Engineer: A phenylalanine in a helix is the only aromatic residue at this site, which is otherwise strands and loops. The target is a DUF971 domain-containing protein from the Bacteroidota/Chlorobiota group.

Target sequence: MEPIEIKRVDNDKLFIKWLDGLSSTVTLKDLRDNCPCASCQGEQVGFKKFEPVKLEVHNPAKYELKSIEPVGNYAIRIIWGDGHDTGIYSFEHLRFVMEKFAIK

Starting nanobody, numbered sequentially: QVQLQESGGGLVQAGGSLRLSCAASGSDASIGDADWDRQAPGKQRELVATIFGSGNTDYADSVKGRFTISRDNAKNTVYLQMNSLKPEDTAVYYCNAWIQLSPDHLRMYWGQGTQVTVSS

Co-folded model of the target and the binder:
Amino acid sequence: MEPIEIKRVDNDKLFIKWLDGLSSTVTLKDLRDNCPCASCQGEQVGFKKFEPVKLEVHNPAKYELKSIEPVGNYAIRIIWGDGHDTGIYSFEHLRFVMEKFAIK
Amino acid sequence: QVQLQESGGGLVQAGGSLRLSCAASGSDASIGDADWDRQAPGKQRELVATIFGSGNTDYADSVKGRFTISRDNAKNTVYLQMNSLKPEDTAVYYCNAWIQLSPDHLRMYWGQGTQVTVSS
């Protein structure tokens, strides 16, 4: 379950071609909303609160892809337009996000 | 069009040395993380050595102390220096690399392999 190609498409999506022959595309918004770092995910038990809508609407750089960097042979790091770079997306996590949110 | 070109294989007597090269050509793209794998007849392909973009390296136990992976970023080339060769090192050796085609585009490339034969 390893990718063989990872690229931005249509300015707002990430495309991954996998070694097993599958291809997946997910929006950058869904990818950012599923950033694996602790600060992005927040850990709360109980009722989930929405982030203030005006903050999400007024920070488009949050969902802009600046660059992708390989991390070892198991992950990528994504550098976002707002400077966020603490998300290390393992290939296993990418496959999960792609399967849950993929645009077909 | 990016290609990985392997060279440096051949026939060598046990105890000898070879240096394999893997050069990326066809664009200004840079080699990121790279591996040398090998496949002996009748065996599964195995990882021999890895060099990461950071310069850190890792080796299979069977080659530690004898093989050295290195890179020359100016030439966009990865090397495998193989010393103290044994007949058990006989295999086709493959270079594999992640290549950064642009800041938002990574792609894996594979070489076609180079034969190394170590005679006793």
């Amino acid at each position: 379950m390893e990718p063989i190609e990872i690229k931005r498409v249509d300015n707002d999506k990430l495309f991954i071609k996998w070694l097993d022959g599958l291809s997946s595309t997910v929006t950058l918004k869904d990818l950012r909303d599923n950033c694996p770092c602790a600060s992005c995910q927040g850990e709360q038990v109980g009722f989930k609160k929405f982030e203030p809508v005006k903050l999400e609407v007024h920070n488009p750089a949050k969902y802009e892809l600046k660059s992708i960097e390989p991390v070892g042979n198991y992950a990528i790091r994504i550098i976002w337009g707002d400077g966020h770079d603490t998300g290390i997306y393992s290939f296993e996590h990418l496959r999960f996000v792609m399967e849950k949110f993929a645009i077909k | 069009q990016v290609q990985l070109q392997e060279s440096g294989g051949g026939l060598v007597q046990a105890g000898g040395s070879l240096r394999l090269s893997c050069a990326a050509s066809g664009s200004d793209a840079s080699i990121g993380d790279a591996d040398w794998d090998r496949q002996a007849p009748g065996k599964q392909r195995e990882l021999v050595a890895t060099i990461f973009g950071s310069g850190n390296t890792d080796y299979a136990d069977s080659v530690k102390g004898r093989f050295t992976i290195s890179r020359d970023n100016a030439k966009n080339t990865v090397y495998l220096q193989m010393n103290s060769l044994k007949p058990e090192d006989t295999a086709v050796y493959y270079c594999n690399a992640w290549i950064q085609l642009s800041p938002d585009h990574l792609r894996m490339y594979w070489g076609q392999g180079t034969q190394v034969t170590v005679s006793s």

How does the binder sit?

Analyst: Its CDR3 makes backbone hydrogen bonds with target I4, I6, R8 and I68, while CDR1 and CDR2 meet target G72. All structures and binding changes here are computed, reflecting how a prediction rates each variant's interface, and none is measured.

Engineer: Binder D104 forms a salt bridge with target R8, and binder H105 hydrogen-bonds to target E5 and rests against K7. Can I order D104E with H105R without worrying about losing binding?

Analyst: No, predicted binding drops sharply. No reliable pose emerges, so contacts cannot explain the loss or divide it between the substitutions.

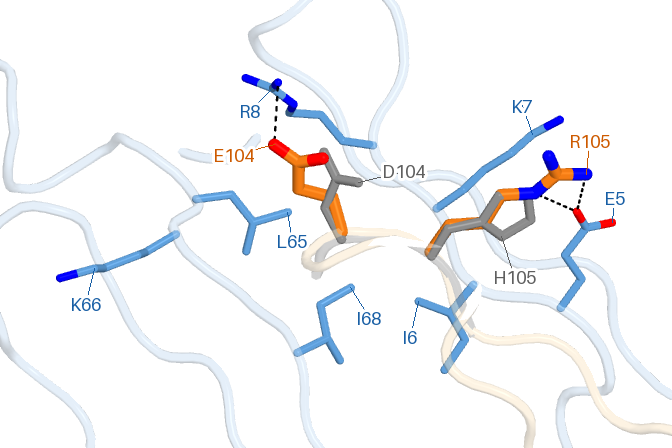
D104E and H105R near target E5, K7 and R8, with old side chains gray, new ones orange and target residues blue. Only one of the repeated predictions is pictured each time, with dashes for its possible hydrogen bonds; the discussion ignores those that don't recur across predictions.

Engineer: In CDR3, M108 lies against target I4 and bonds to its backbone. What's the binding outcome of M108K?

Analyst: A predicted improvement, making this the best design so far. Lysine keeps both contacts and adds a salt bridge with target E2. Its long hydrocarbon stem probably stands in for methionine while the charged tip reaches the acid.

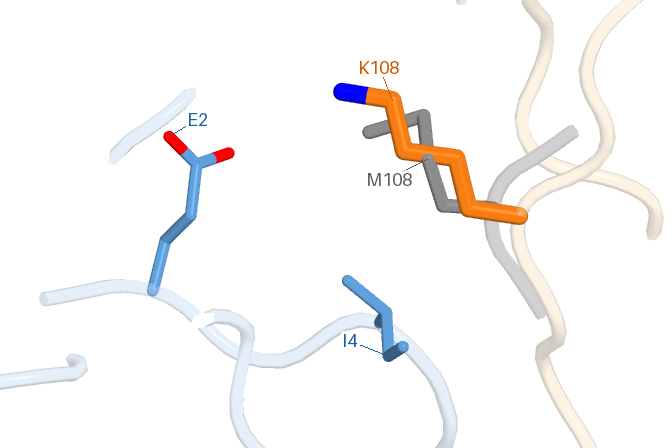
M108K beside target E2 and I4.

Engineer: H105 touches target E5 and K7. True or false: compared with the best design so far, H105I changes binding very little.

Analyst: False; predicted binding deteriorates greatly. Isoleucine still meets K7 but loses E5. Having no polar group, it cannot replace histidine's hydrogen bond, which is the likely cost.

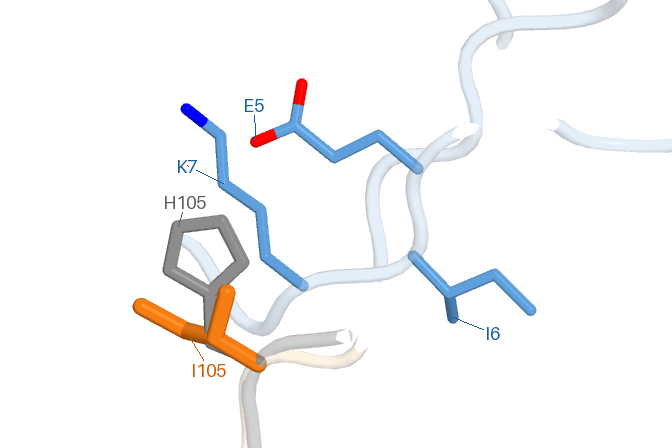
H105I beside target E5, I6 and K7.

Engineer: CDR3's L106 nestles against target I68 and P70, and K108 pairs with target E2. Will L106Y with K108G let the binder engage more strongly?

Analyst: No, far less strongly in the prediction, which finds no dependable pose. Tyrosine could be too bulky and glycine removes the charge, but neither explanation is tested separately.

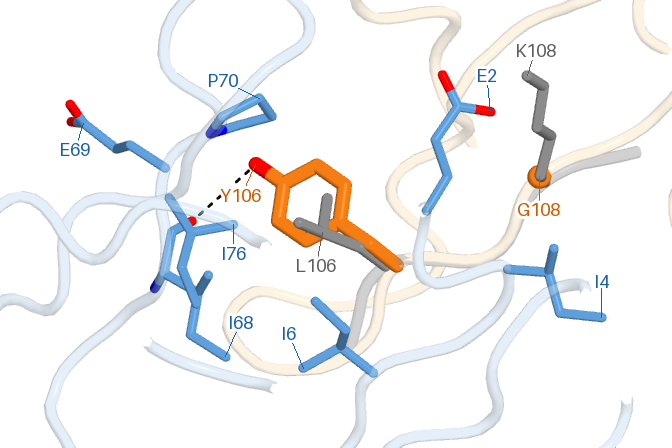
L106Y and K108G near target E2, I4, I68 and P70.

Engineer: With H105 bonded to target E5 and K108 to target E2, characterise the binding outcome of H105R plus K108M.

Analyst: Heavily impaired binding is predicted. Arginine forms a salt bridge with E5 but brings its positive charge close to target K7, while methionine gives up E2. Both may contribute; a new salt bridge is no guarantee when a like charge sits next door.

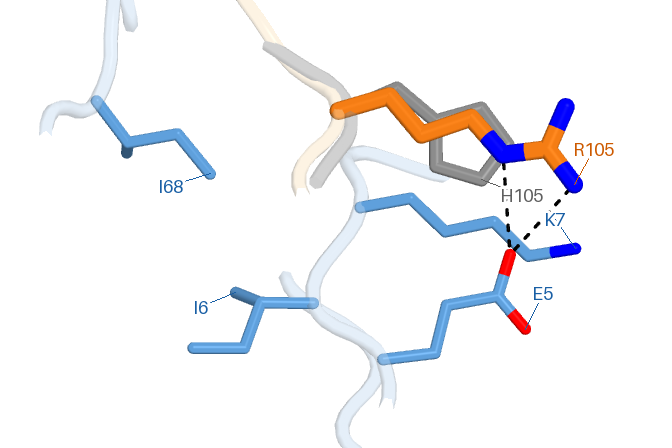
H105R among target E5, I6 and K7.

Engineer: CDR3's P103 touches target S67 and makes a backbone bond with I68. How would you characterise the impact of P103N on the bound state?

Analyst: The modelled bound state is essentially unaltered, so proline stays. Asparagine keeps both contacts, suggesting the proline ring is not required.

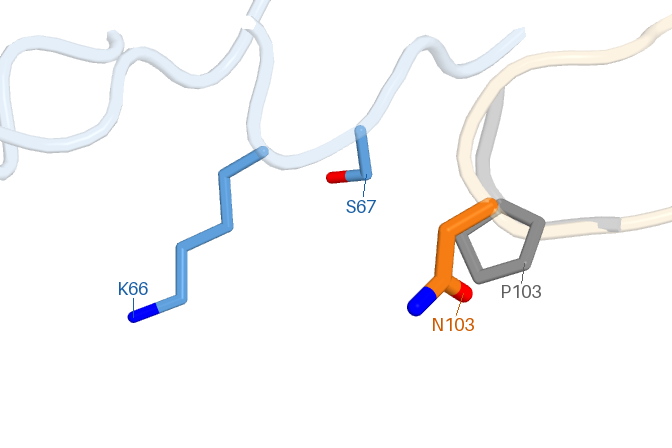
P103N beside target K66 and S67.

Engineer: K108 contacts target E2 and I4. Can I order K108S without risking binding?

Analyst: No, binding is expected to drop. Serine keeps the I4 contacts but loses the salt bridge, and the binder's framework W110 comes off I4. A short, neutral side chain apparently cannot do lysine's job.

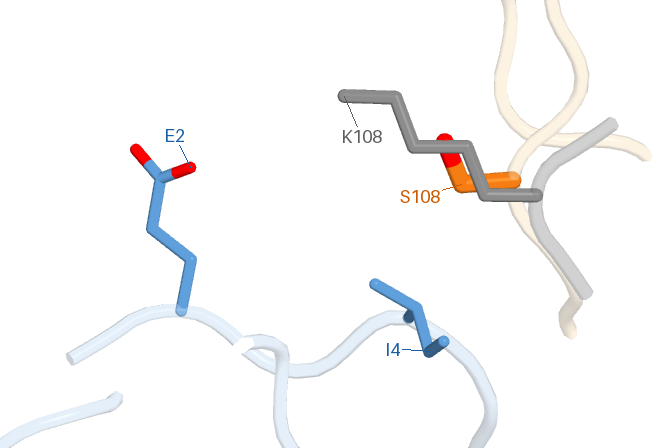
K108S near target E2 and I4.

Engineer: In CDR1, D33 only grazes target G72. What's the outcome of D33H?

Analyst: No meaningful shift in predicted binding, so it is not kept. Histidine hydrogen-bonds to the G72 backbone and leans on target N73, yet these added contacts bring no evident benefit.

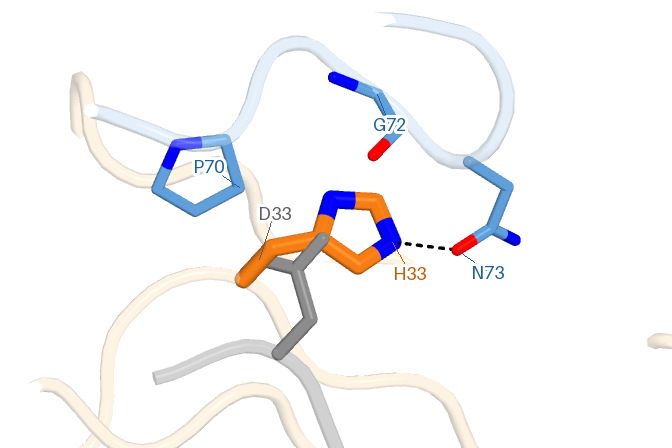
D33H near target P70, G72 and N73.

Engineer: Back to P103, against target S67 and I68. True or false: P103S changes binding very little.

Analyst: True, as predicted, and proline remains. Serine preserves those contacts and adds a hydrogen bond to the backbone of target K66. The position seems to tolerate small polar residues without rewarding them.

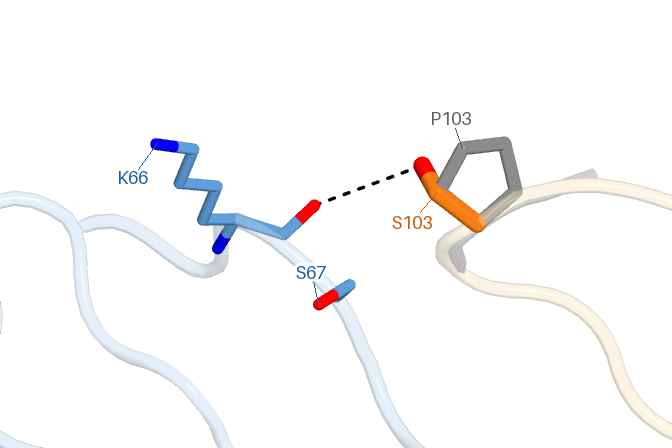
P103S next to target K66 and S67.

Engineer: P103 touches target S67, while D104 pairs with target R8 and contacts L65. Will P103F with D104R give stronger engagement?

Analyst: No, much weaker engagement is predicted. Phenylalanine loses S67. Arginine bonds to the backbone of target L65 and K66, but puts a positive charge beside R8. Repulsion is plausible, though the bulky ring may share the blame.

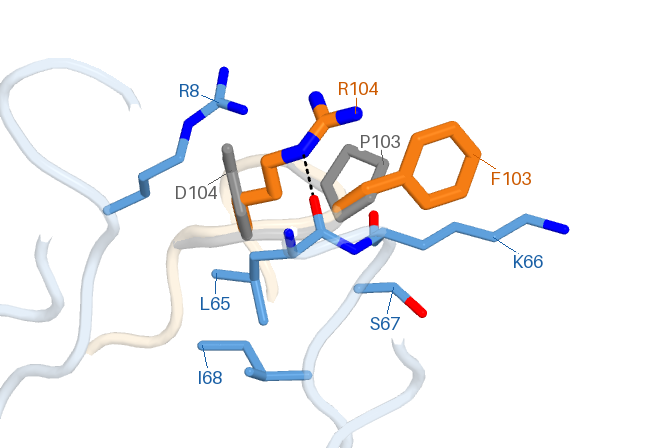
P103F and D104R near target R8, L65, K66 and S67.

Engineer: D104 has its salt bridge with target R8, and L106 meets target I68 and P70. Characterise the outcome of D104G plus L106R.

Analyst: Severely impaired binding, by the prediction. Both positions retain only their backbone bonds, and binder Q100 and P103 lose their bonds to I68. Arginine probably suits that hydrophobic patch poorly, and glycine may loosen the loop.

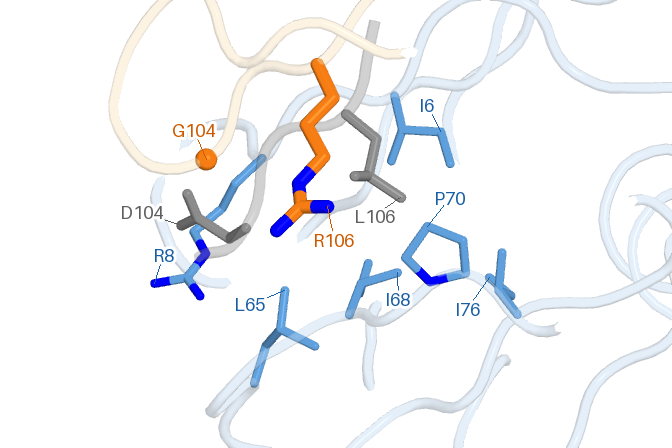
D104G and L106R near target I6, R8, I68 and P70.

Engineer: D33 skims target G72, and L106 sits on target I68 and P70. How do D33Q and L106V together affect the bound state?

Analyst: It is predicted to be stabilised, and this becomes the best design so far. Glutamine hydrogen-bonds to target N73 and the G72 backbone. Valine packs against target I6 and P70, and binder W98 also reaches P70. Longer polar reach or a neater hydrophobic fit could each explain the gain.

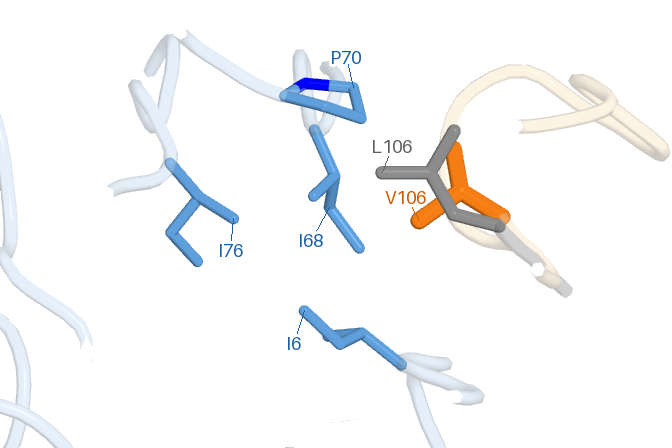
L106V among target I6, I68 and P70.

Engineer: H105 bonds to target E5, and V106 now touches target I6 and P70. Can I order H105T with V106L and expect to keep binding?

Analyst: No, predicted binding falls steeply. Leucine returns to target I68, E69 and P70, while threonine touches only target K7. Losing E5 echoes H105I and is probably important, though the reversion could also cost something.

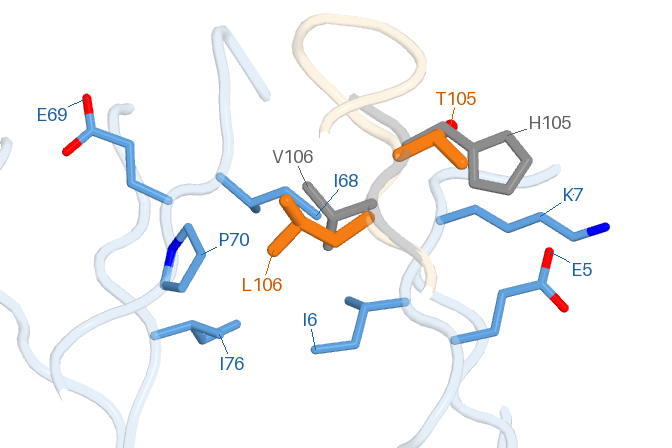
H105T and V106L near target E5, K7, I68 and P70.

Engineer: CDR1's G32 has no lasting target contact, and CDR2's F52 rests on target G72. What's the binding outcome of G32A with F52S?

Analyst: A computed improvement, and both carry forward in the best design so far. Alanine meets target P70, while serine makes no consistent contact. Binder Q33 loses its G72 bond, but D35 gains one to target N73 and W98 reaches target I6. The added methyl, the removed ring or both may let the binder settle closer.

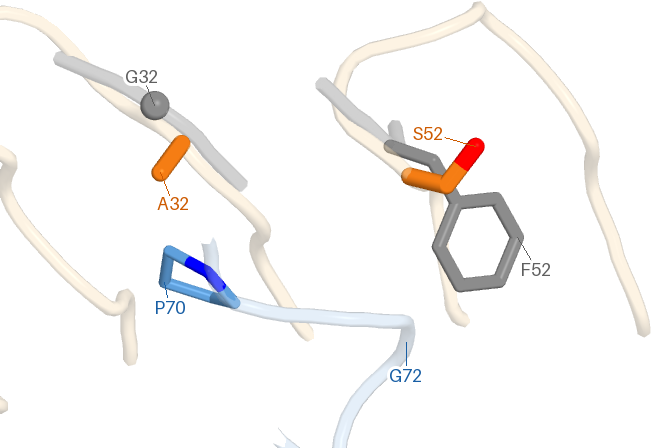
G32A and F52S near target P70 and G72.

Engineer: D104 still forms its salt bridge with target R8. True or false: D104F changes binding very little.

Analyst: True in the prediction, so aspartate stays. Phenylalanine keeps the backbone bond and lies against target R8, L65 and K66. The salt bridge thus seems replaceable, perhaps because broader packing compensates.

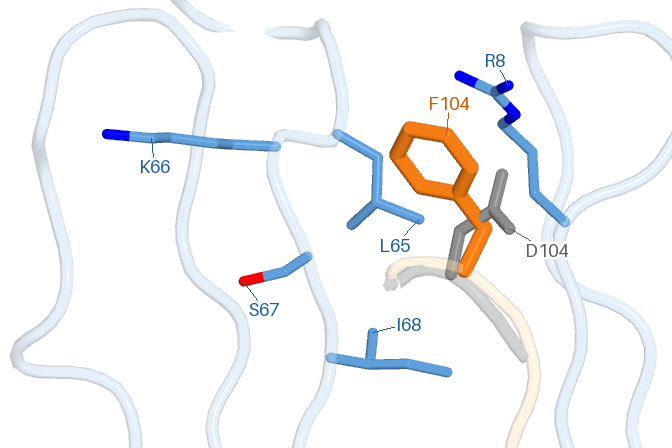
D104F against target R8, L65 and K66.

Engineer: Q33 contacts target G72 and N73, and CDR3's R107 has a salt bridge with target E5. Will Q33R with R107N engage the target more strongly?

Analyst: No, less strongly, as modelled. The new arginine bonds to the G72 backbone, but both it and binder D35 lose N73. Asparagine touches E5 without the charge pairing, and binder W98 leaves target F91. Any of these losses could matter.

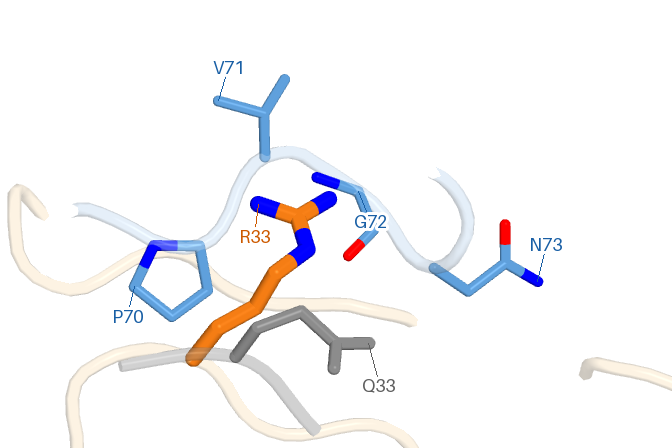
Q33R beside target G72 and N73.

Engineer: CDR1's D35 hydrogen-bonds to target N73, and V106 packs among target I6, I68 and P70. Characterise the outcome of D35G plus V106S.

Analyst: Greatly impaired binding is expected. Glycine loses N73, and serine keeps only the backbone bond to I6. Removing a polar anchor and hydrophobic packing together probably explains it, in unknown shares.

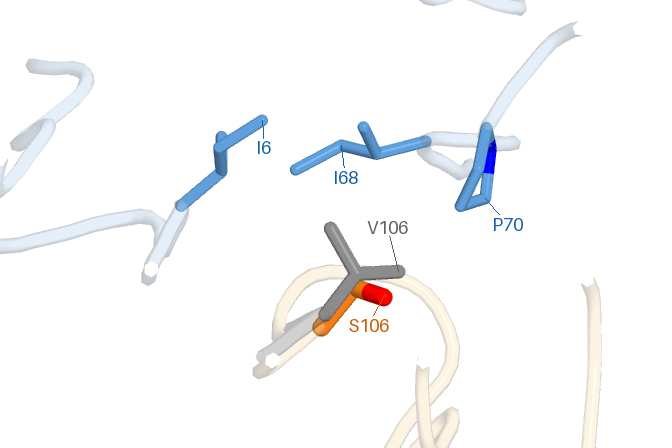
V106S near target I6, I68 and P70.

Engineer: CDR3's W98 spans target P3, I4, I6, P70 and F91, and P103 bonds to the I68 backbone. What do W98H and P103T do to the bound state?

Analyst: They strongly destabilise it in the prediction. Threonine keeps its bond. Histidine touches target E2 and P70 and bonds to the P3 backbone, but leaves I4, I6 and F91, while binder V106 loses packing too. Since position 103 tolerated other small residues, the smaller, more polar ring at 98 is the likelier cause.

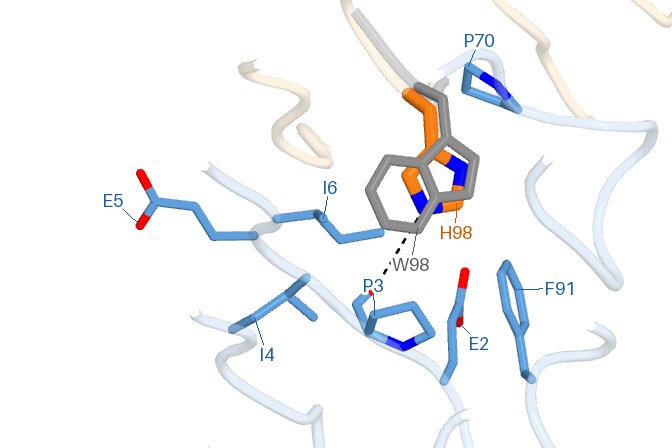
W98H near target P3, I4, I6, P70 and F91.

Engineer: K108 pairs with target E2 and lies along I4. Can I order K108E without losing binding?

Analyst: No, predicted binding drops. Glutamate holds I4 but loses the E2 salt bridge. Methionine, serine and glutamate all trail lysine, which points to the value of positive charge here.

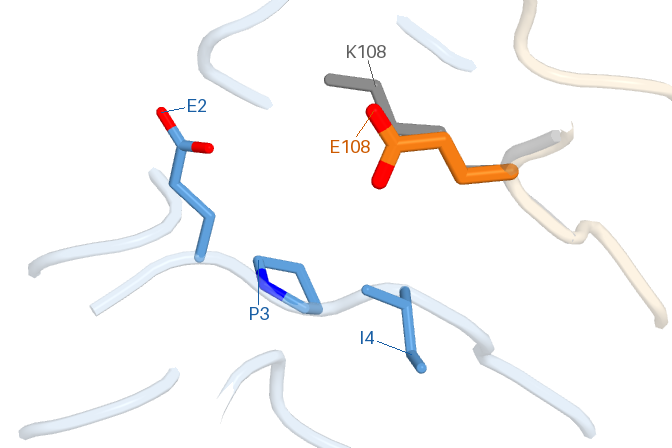
K108E near target E2, P3 and I4.

Engineer: Which design comes out best overall?

Analyst: The one from round fourteen, carrying G32A, D33Q, F52S, L106V and M108K. Its modelled interface is confident, and its predicted binding is far better than at the start.

Final sequence: QVQLQESGGGLVQAGGSLRLSCAASGSDASIAQADWDRQAPGKQRELVATISGSGNTDYADSVKGRFTISRDNAKNTVYLQMNSLKPEDTAVYYCNAWIQLSPDHVRKYWGQGTQVTVSS

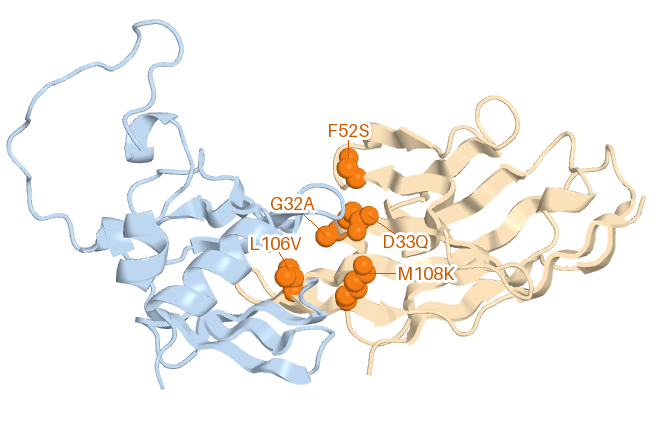
The whole final complex, with the target pale blue, the binder pale orange and side chains that differ from the start as orange spheres.

Engineer: So what does this target want from a binder?

Analyst: The predictions favor a CDR3 that pairs its backbone with target I4, I6, R8 and I68. They favor tryptophan at binder position 98 and a compact hydrophobic residue at 106, covering the patch around target I6 and P70. Histidine at 105 suits the space between target E5 and K7, and lysine at 108 reaches target E2.

With less certainty, because these changed in pairs, they favor arginine at 107 for target E5, small residues at 32 and 52, and glutamine at 33 and aspartate at 35 for target N73. Position 103 accepts proline, asparagine or serine, and 104 accepts aspartate or phenylalanine.

They argue against replacing H105 or K108 and, from paired substitutions, against arginine facing target K7 or R8, shrinking W98, and polar or bulky residues at 106.